Scientist: One aspartate on a target helix stands out, because two separate loops of the binder hydrogen-bond to it. The target is the putative phosphatase YieH from Flavobacteriaceae, and the binder is a nanobody. Both are numbered sequentially along the chains shown here.

Target sequence: MKQYKCVIFDCDGVLVDSEPVSIQVLVDIANEYGANIDLAYGMEHFKGSFFDACKRMISELAQKELPDSLESEYRQRSLKLLKKI

Starting binder sequence: QVQLQESGGGLVQAGGSLRLSCTVSGRTDSVFAMGWFRQAAGKGREFVAAMYWRSGSAYHTDSVKGRFTISKDSAKNTMYLQMNSLKPEDTAVYYCAHLLTLGSYTTEDLAENWGQGTQVTVSS

Folding the sequences together gives this model.
């Protein structure tokens, strides 16, 4: 099974993968916390950014603190969705 | 990992109301998003409504906006579809689904699992 290397290899100081699937996962997570954004927003603001920067942006949009486990959740969900496509 | 069971379908006259339920069991801590789809006889399955489980943010297809409302009771692990002002065109088997995403990839191919369906029949 082919895996997208950016999702797997983005550790410590991590860039968010530019693939639309990976951005959609981050948009989904943002909306689960109440940010109310779409894929177009994610492609514009998350693409090519470090994960910690995206986490801060999501926290500001949702007006909530996000868990320390968010990066792990993002990686696991991105991989699961990529395997299904 | 999750199991889904729909209930609440039936026969109702046009203009009437029904509330569908979808009970979620199993690994409920892995539920991200839930949705309702429907399939009329001889047609494909179509999106009706969905929600992000944690936030409760909801989305409805245009043809049901103002008439159908998706909601949840987190304590009961149950999702609802309140259907008001029913039309004969709403006649279908209604399915609940556990969804991997709600974005532009929200298709039946991206549902992780489905319930068995509940029939809704709206007579004129």
């Amino acid at each position: 099974m082919k895996q997208y290397k950016c999702v797997i290899f983005d550790c410590d100081g991590v860039l968010v993968d530019s693939e639309p699937v990976s951005i959609q996962v981050l948009v989904d997570i943002a909306n689960e916390y109440g940010a109310n954004i779409d894929l177009a927003y994610g492609m514009e603001h998350f693409k090519g950014s470090f994960f910690d920067a995206c986490k801060r942006m999501i926290s500001e949009l949702a007006q909530k603190e996000l868990p320390d486990s968010l990066e792990s959740e993002y990686r696991q969900r991105s991989l699961k969705l990529l395997k299904k496509i | 990992q999750v199991q889904l069971q729909e209930s609440g379908g039936g026969l109702v006259q046009a203009g009437g109301s029904l509330r569908l339920s979808c009970t979620v069991s199993g690994r409920t801590d892995s539920v991200f998003a839930m949705g309702w789809f429907r399939q009329a006889a001889g047609k494909g399955r179509e999106f009706v409504a969905a929600m992000y489980w944690r936030s409760g943010s909801a989305y409805h297809t245009d043809s049901v906006k103002g008439r159908f409302t998706i909601s949840k009771d987190s304590a009961k692990n149950t999702m609802y579809l309140q259907m008001n002002s029913l039309k004969p065109e709403d006649t279908a088997v209604y399915y609940c689904a556990h969804l991997l995403t709600l974005g532009s990839y929200t298709t039946e191919d991206l549902a992780e699992n489905w319930g068995q369906g509940t029939q809704v029949t709206v007579s004129s």

Scientist: That aspartate is the target's Asp28. What surrounds it, and how far can we trust the picture?

Colleague: In the starting model, Tyr52 in the binder's CDR2 and Thr101 in its CDR3 both hydrogen-bond to Asp28. Around them, CDR2 also lies along the target's Asn31, Glu32 and Tyr33, while CDR3 leaves its leucines against Lys80, Leu81 and Lys84. As for trust, the structures and the verdicts alike are a prediction model's opinion of the interface; nothing here was measured at the bench.

Scientist: Start with CDR2. What does isoleucine in place of Ser57 do? The serine sits near the target's Asn31 with hardly any contact.

Colleague: This change is expected to enhance affinity greatly, and it enters the parent sequence. Ile57 now rests against the target's Asn31, Gly34 and Asn36. The likely reason is size: a larger, greasy side chain fills space that serine leaves open.

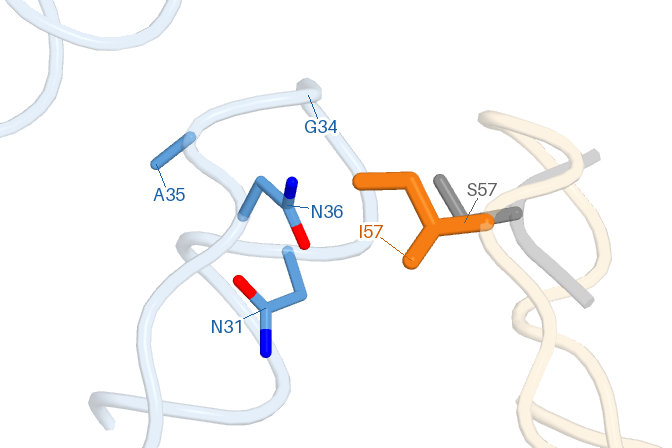
Isoleucine in place of Ser57, with the old side chain in gray, the new one in orange and the target's Asn31, Gly34, Ala35 and Asn36 in blue. Dashes in these pictures mark polar contacts in a single prediction; the text counts only contacts that most of the models share.

Scientist: Next, two changes in CDR2 together: glutamine in place of Arg54, which lies against the target's Glu32 and Tyr33, and aspartate in place of Tyr59, which sits at the edge near Asn31, Asn36 and Ile37.

Colleague: Predicted affinity decreases sharply, so the parent sequence stays as it is. The model no longer places the pair reliably, and no new contacts can be read. Losing a positive charge beside Glu32 probably hurts, but the two changes can't be separated here.

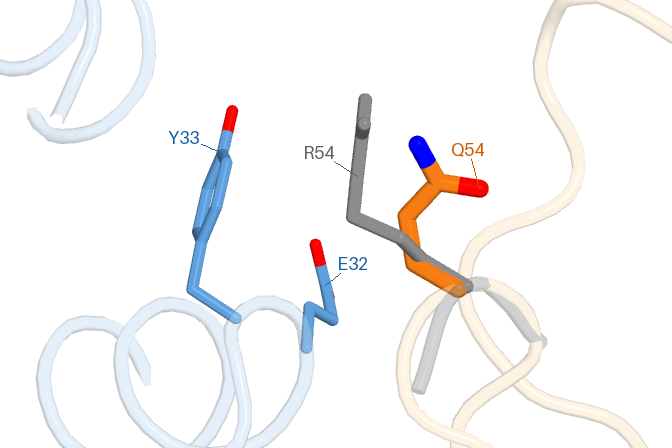
Glutamine in place of Arg54, laid onto the earlier design's pose, with the target's Glu32 and Tyr33.

Scientist: Now CDR3, at the residue that reaches Asp28: valine in place of Thr101.

Colleague: That is expected to reduce affinity, and the change is dropped. Thr101 hydrogen-bonds to the target's Asp28 and touches Leu81. Val101 keeps Leu81 and gains Gln24, but it has no hydroxyl, so the bond to Asp28 goes. Valine is close to threonine in size, which suggests that the lost polarity matters more than the shape.

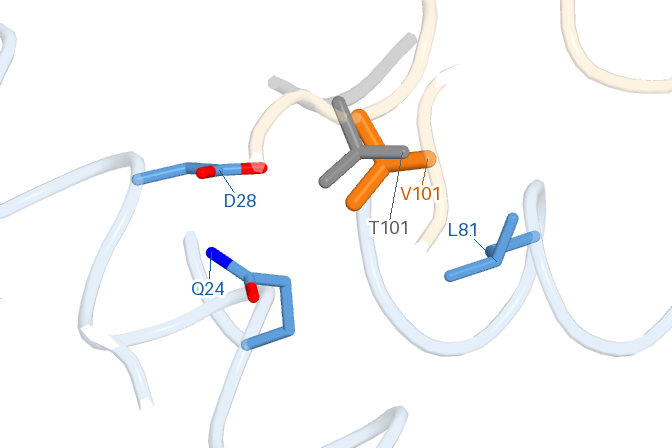
Valine in place of Thr101, with the target's Gln24, Asp28 and Leu81.

Scientist: What about isoleucine in place of Leu100 together with serine in place of Leu102? Leu100 lies over the target's Lys80, Leu81 and Lys84, and the backbone of residue 102 hydrogen-bonds to Asp28.

Colleague: Predicted affinity falls a long way, and the parent sequence is kept. Ile100 loses its contact with Lys80, and the backbone bond from residue 102 moves from Asp28 to Gln24. Either shift could contribute; the step doesn't say which weighs more.

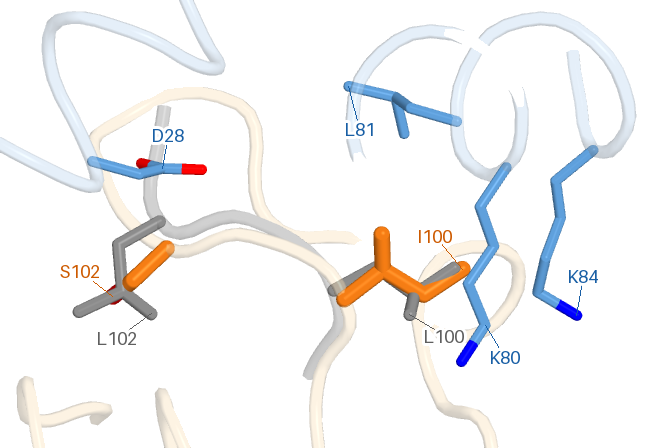
Isoleucine in place of Leu100 and serine in place of Leu102, with the target's Asp28, Lys80, Leu81 and Lys84.

Scientist: Back to residue 101, with its neighbor: serine in place of Thr101 and alanine in place of Gly103, which has only glancing contact with Gln24 and Asp28.

Colleague: The pair is expected to enhance affinity, and both changes join the parent sequence. Ser101 keeps the hydrogen bond to the target's Asp28 and adds one to Gln24. Ala103 settles against Gln24 and Val27, and its backbone bonds to Asp28. Serine retains the hydroxyl, which fits the valine result, but the gain belongs to the pair.

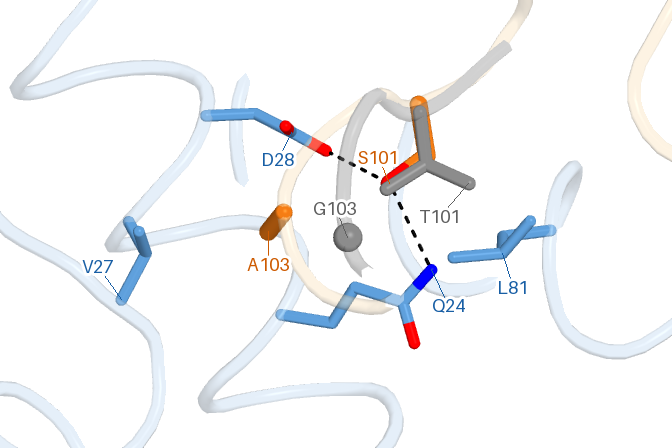
Serine in place of Thr101 and alanine in place of Gly103, with the target's Gln24, Val27, Asp28 and Leu81.

Scientist: Then leucine in place of Phe32, in CDR1 against the target's Glu32 and Arg77, along with alanine in place of Leu100.

Colleague: Predicted affinity decreases, and neither change is kept. Leu32 holds on to both of its target neighbors. Ala100 still meets Lys84 but no longer reaches Lys80, probably because it is so much smaller. An aromatic ring is lost at position 32 as well, so the blame stays shared.

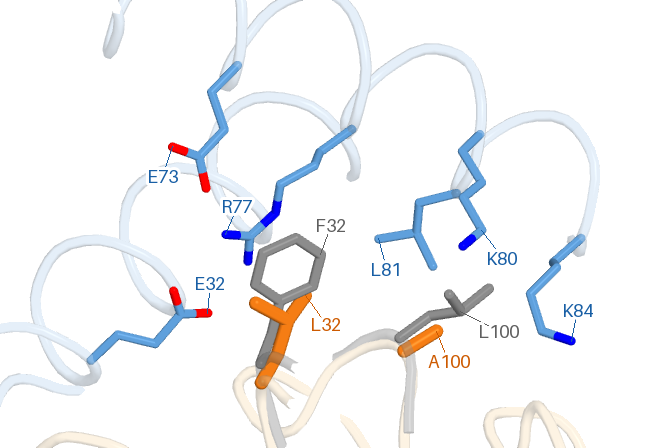
Leucine in place of Phe32 and alanine in place of Leu100, with the target's Glu32, Glu73, Arg77, Lys80, Leu81 and Lys84.

Scientist: What if residue 101 has no side chain at all, with glycine in place of Ser101?

Colleague: A large drop in affinity is predicted, so Ser101 stays. Its hydrogen bonds to the target's Gln24 and Asp28 disappear, along with its contact with Leu81. Nearby, Ala103 also loses Val27 and its backbone bond to Asp28. The simplest reading is that glycine has no hydroxyl to offer.

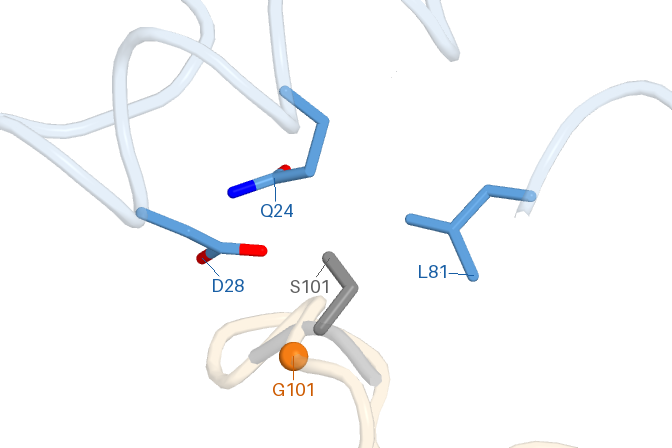
Glycine in place of Ser101, with the target's Gln24, Asp28 and Leu81.

Scientist: And glutamate in place of Ala103, beside the same aspartate?

Colleague: This change is expected to reduce affinity severely, and the parent sequence keeps Ala103. Glu103 still touches the target's Gln24 but gives up Val27 and the backbone bond to Asp28. Bringing a negative charge close to Asp28 is a plausible cause, since like charges repel.

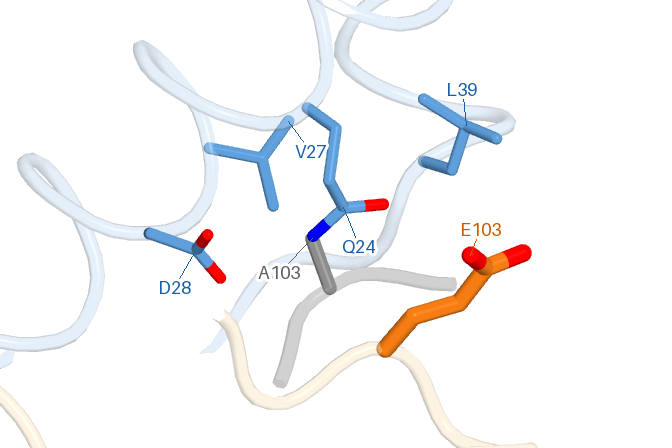
Glutamate in place of Ala103, with the target's Gln24, Val27, Asp28 and Leu39.

Scientist: Further along CDR3, consider asparagine in place of Asp109, which sits loosely near the target's Lys84.

Colleague: Predicted affinity is essentially unchanged, and the change isn't carried forward. Both side chains make the same faint contact with Lys84. The charge of Asp109 seems to do little at that distance.

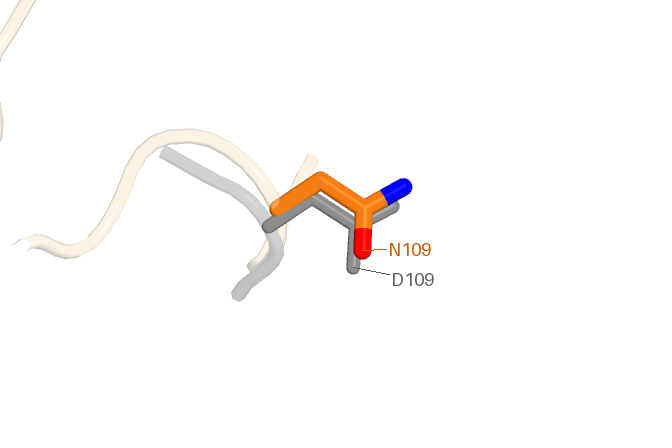
Asparagine in place of Asp109, where no target residue is close enough to be drawn.

Scientist: Return to CDR2 and the other residue that holds Asp28: histidine in place of Tyr52.

Colleague: Here affinity is predicted to collapse, and Tyr52 remains. The tyrosine hydrogen-bonds to the target's Asp28 and Asn31 and also lies against Glu32. With histidine, the model can't settle on a binding arrangement, so there are no contacts to compare. Histidine is aromatic too, but smaller and without the phenol hydroxyl, which may be what is missed.

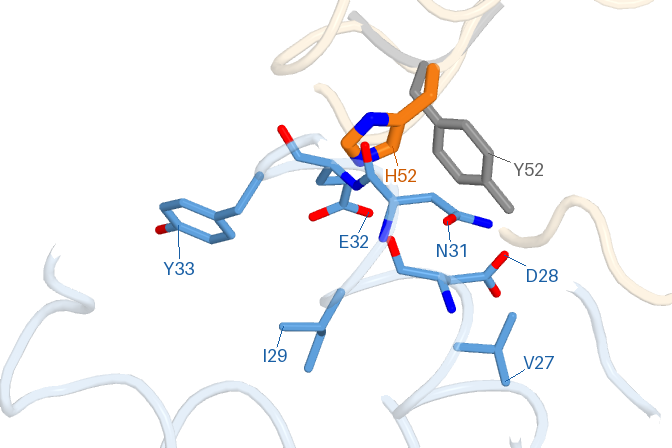
Histidine in place of Tyr52, laid onto the earlier design's pose, with the target's Val27, Asp28, Ile29, Asn31, Glu32 and Tyr33.

Scientist: Does proline in place of Arg54 behave any differently from the glutamine change?

Colleague: It is also expected to reduce affinity strongly, this time as a single change, and it is rejected. Again the model finds no dependable placement. Proline has neither the positive charge nor the length that arginine brings to the target's Glu32 and Tyr33.

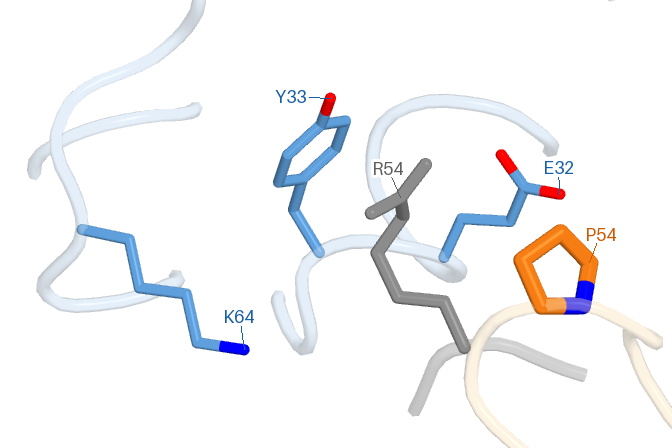
Proline in place of Arg54, with the target's Glu32, Tyr33 and Lys64.

Scientist: Now a pair in CDR3: isoleucine in place of Leu102, and aspartate in place of Glu112, which forms a salt bridge with the target's Lys80.

Colleague: Predicted affinity increases, and the parent sequence takes on both changes. The backbone of Ile102 bonds to Gln24 as well as Asp28, and Leu100 regains Leu81. Against that, the shorter Asp112 loses the salt bridge, and Ser101 lets go of Gln24. The contacts pull both ways and don't show which change helps.

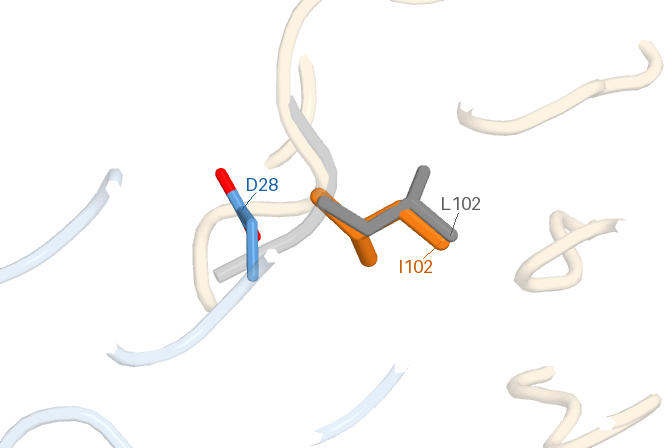
Isoleucine in place of Leu102, with the target's Asp28.

Scientist: In CDR2 again, what of lysine in place of Tyr52 with tyrosine in place of Ile57?

Colleague: The pair is expected to reduce affinity drastically, and neither is adopted. No trustworthy arrangement emerges from the model. Lysine can't replace tyrosine's aromatic surface, in keeping with the histidine result, though the effect of Tyr57 remains unknown.

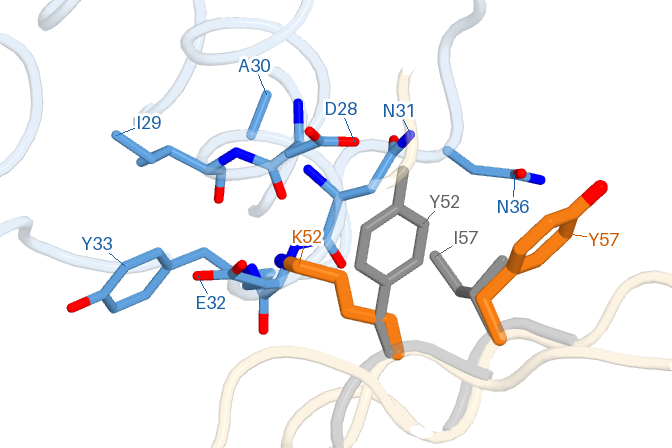
Lysine in place of Tyr52 and tyrosine in place of Ile57, laid onto the earlier design's pose, with the target's Asp28, Ile29, Ala30, Asn31, Glu32, Tyr33 and Asn36.

Scientist: How about serine in place of Ile57 and leucine in place of Ile102, both residues the starting design had?

Colleague: Predicted affinity decreases greatly, and the parent sequence holds. Ser57 hydrogen-bonds to the target's Asn36 but loses the broader contact with Asn31 and Gly34. Leu102 keeps its backbone bond to Asp28, not the one to Gln24. Lost bulk at position 57 probably matters, given the very first step, but Leu102 may add to the damage.

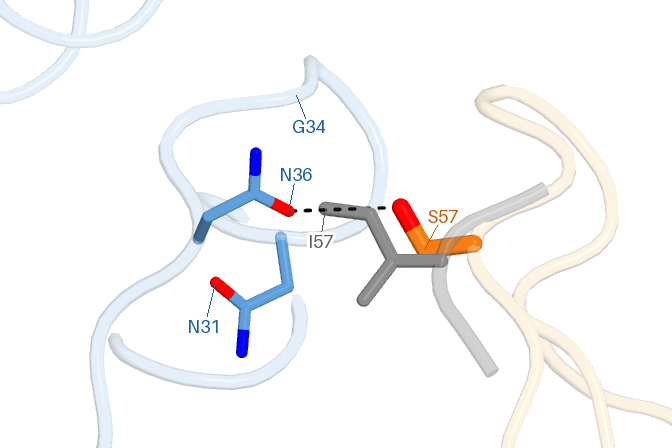
Serine in place of Ile57, with the target's Asn31, Gly34 and Asn36.

Scientist: The parent sequence has altered since glycine was placed at position 101. What does glycine in place of Ser101 do now?

Colleague: It is still expected to reduce affinity, though less severely than before, and Ser101 stays. The hydrogen bond to the target's Asp28 and the contact with Leu81 are lost. Ala103 regains Val27 and a backbone bond to Asp28, which may soften the loss without making up for it.

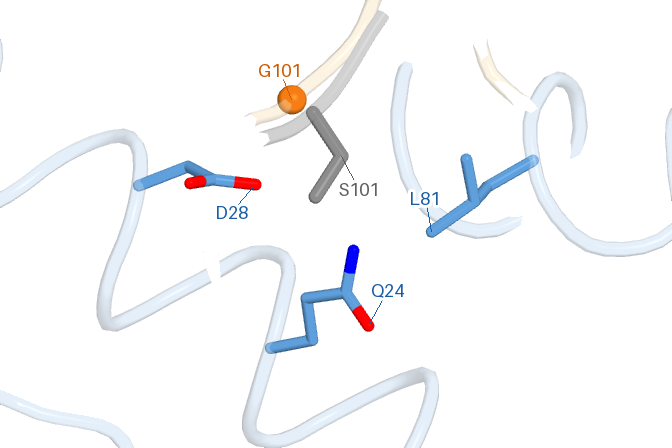
Glycine in place of Ser101 in the updated parent sequence, with the target's Gln24, Asp28 and Leu81.

Scientist: Next, valine in place of Ile102 and isoleucine in place of Leu110, which sits lightly near the target's Leu81 and Ile85.

Colleague: A steep fall in affinity is predicted, and both are turned down. Val102 loses the backbone bond to Gln24, and Ile110 loses Ile85. Yet Ser104 and Tyr105 pick up contacts with Gln24, and Ala103 bonds to Asp28. The contacts don't account for so large a drop.

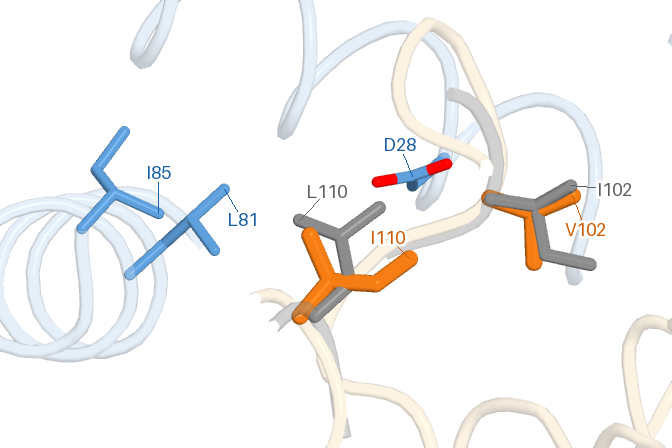
Valine in place of Ile102 and isoleucine in place of Leu110, with the target's Asp28, Leu81 and Ile85.

Scientist: Would lysine in place of Arg54 serve, since it keeps the positive charge?

Colleague: Not fully: predicted affinity decreases, though less than with proline, and Arg54 is retained. Lys54 stays against the target's Glu32 and hydrogen-bonds to Tyr33, but no longer lies along that ring. Charge alone seems not to be enough; arginine's larger, flatter end probably covers more surface.

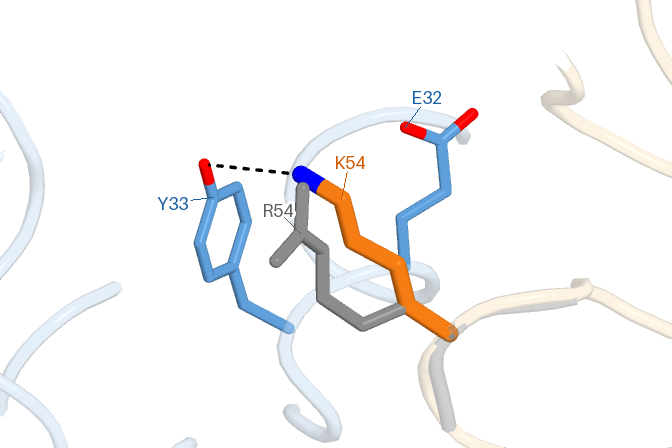
Lysine in place of Arg54, with the target's Glu32 and Tyr33.

Scientist: And serine in place of Ile57 combined with threonine in place of Ser101?

Colleague: This pair is expected to reduce affinity by a wide margin, leaving the parent sequence unchanged. Thr101 keeps the hydrogen bond to the target's Asp28 and the contact with Leu81. Ser57 retains only a trace of contact with Asn31, so the lost bulk there is the likelier cause, though not an isolated one.

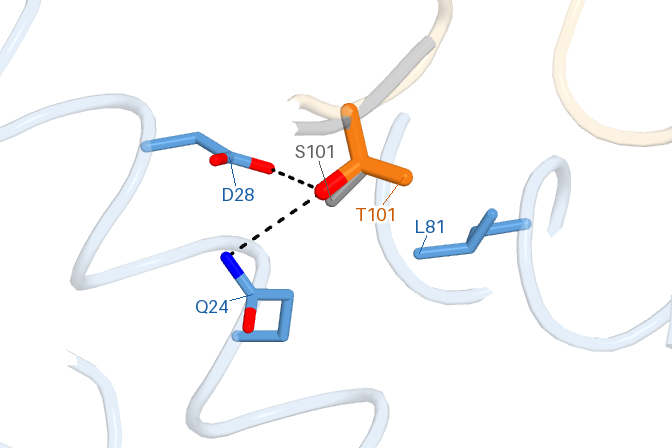
Threonine in place of Ser101, with the target's Gln24, Asp28 and Leu81.

Scientist: Which design stands at the end?

Colleague: That was the last step, so the best is the parent sequence as it stands, with Ile57, Ser101, Ile102, Ala103 and Asp112. Its predicted affinity is far higher than that of the starting design.

Final binder sequence: QVQLQESGGGLVQAGGSLRLSCTVSGRTDSVFAMGWFRQAAGKGREFVAAMYWRSGIAYHTDSVKGRFTISKDSAKNTMYLQMNSLKPEDTAVYYCAHLLSIASYTTEDLADNWGQGTQVTVSS

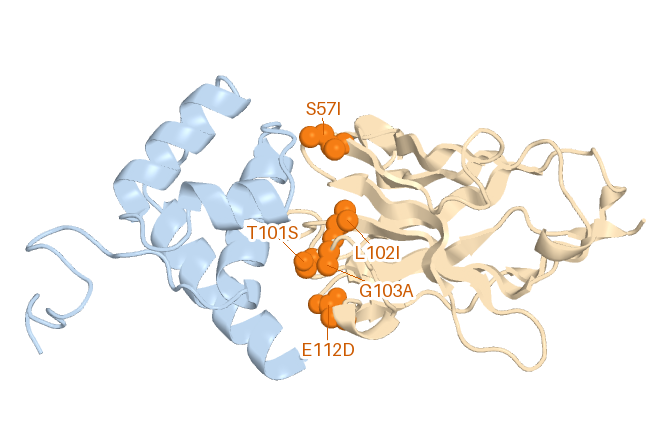
The whole final complex, with the target in pale blue, the binder in pale orange and the side chains that differ from the start as orange spheres.

Scientist: So what does this target want from a binder?

Colleague: The predictions favor two anchors on the target's Asp28. At position 52 they favor tyrosine, and even histidine is costly. At 101 they favor a small side chain with a hydroxyl: valine and glycine both lose, while serine against threonine was never tested alone.

Beside Glu32 and Tyr33, position 54 wants arginine; lysine is a partial substitute and proline a poor one. Position 57 wants greasy bulk against Asn31, Gly34 and Asn36. Isoleucine clearly beats serine there, while tyrosine was tried only alongside a change at 52.

Near Gln24 and Val27, alanine suits position 103, and a negative charge should be avoided. Isoleucine at 102 sits in the best design, but every change there came with another, so that preference is tentative. So is the case for keeping Phe32 and Leu100, the latter over Lys80, Leu81 and Lys84.

Position 109 appears indifferent to losing its charge. The salt bridge from 112 to Lys80 also seems dispensable, at least when Ile102 arrives in the same step. Counting contacts is therefore a weak guide: what the predictions reward most consistently is the right chemistry at Asp28, Glu32 and the patch around Gly34.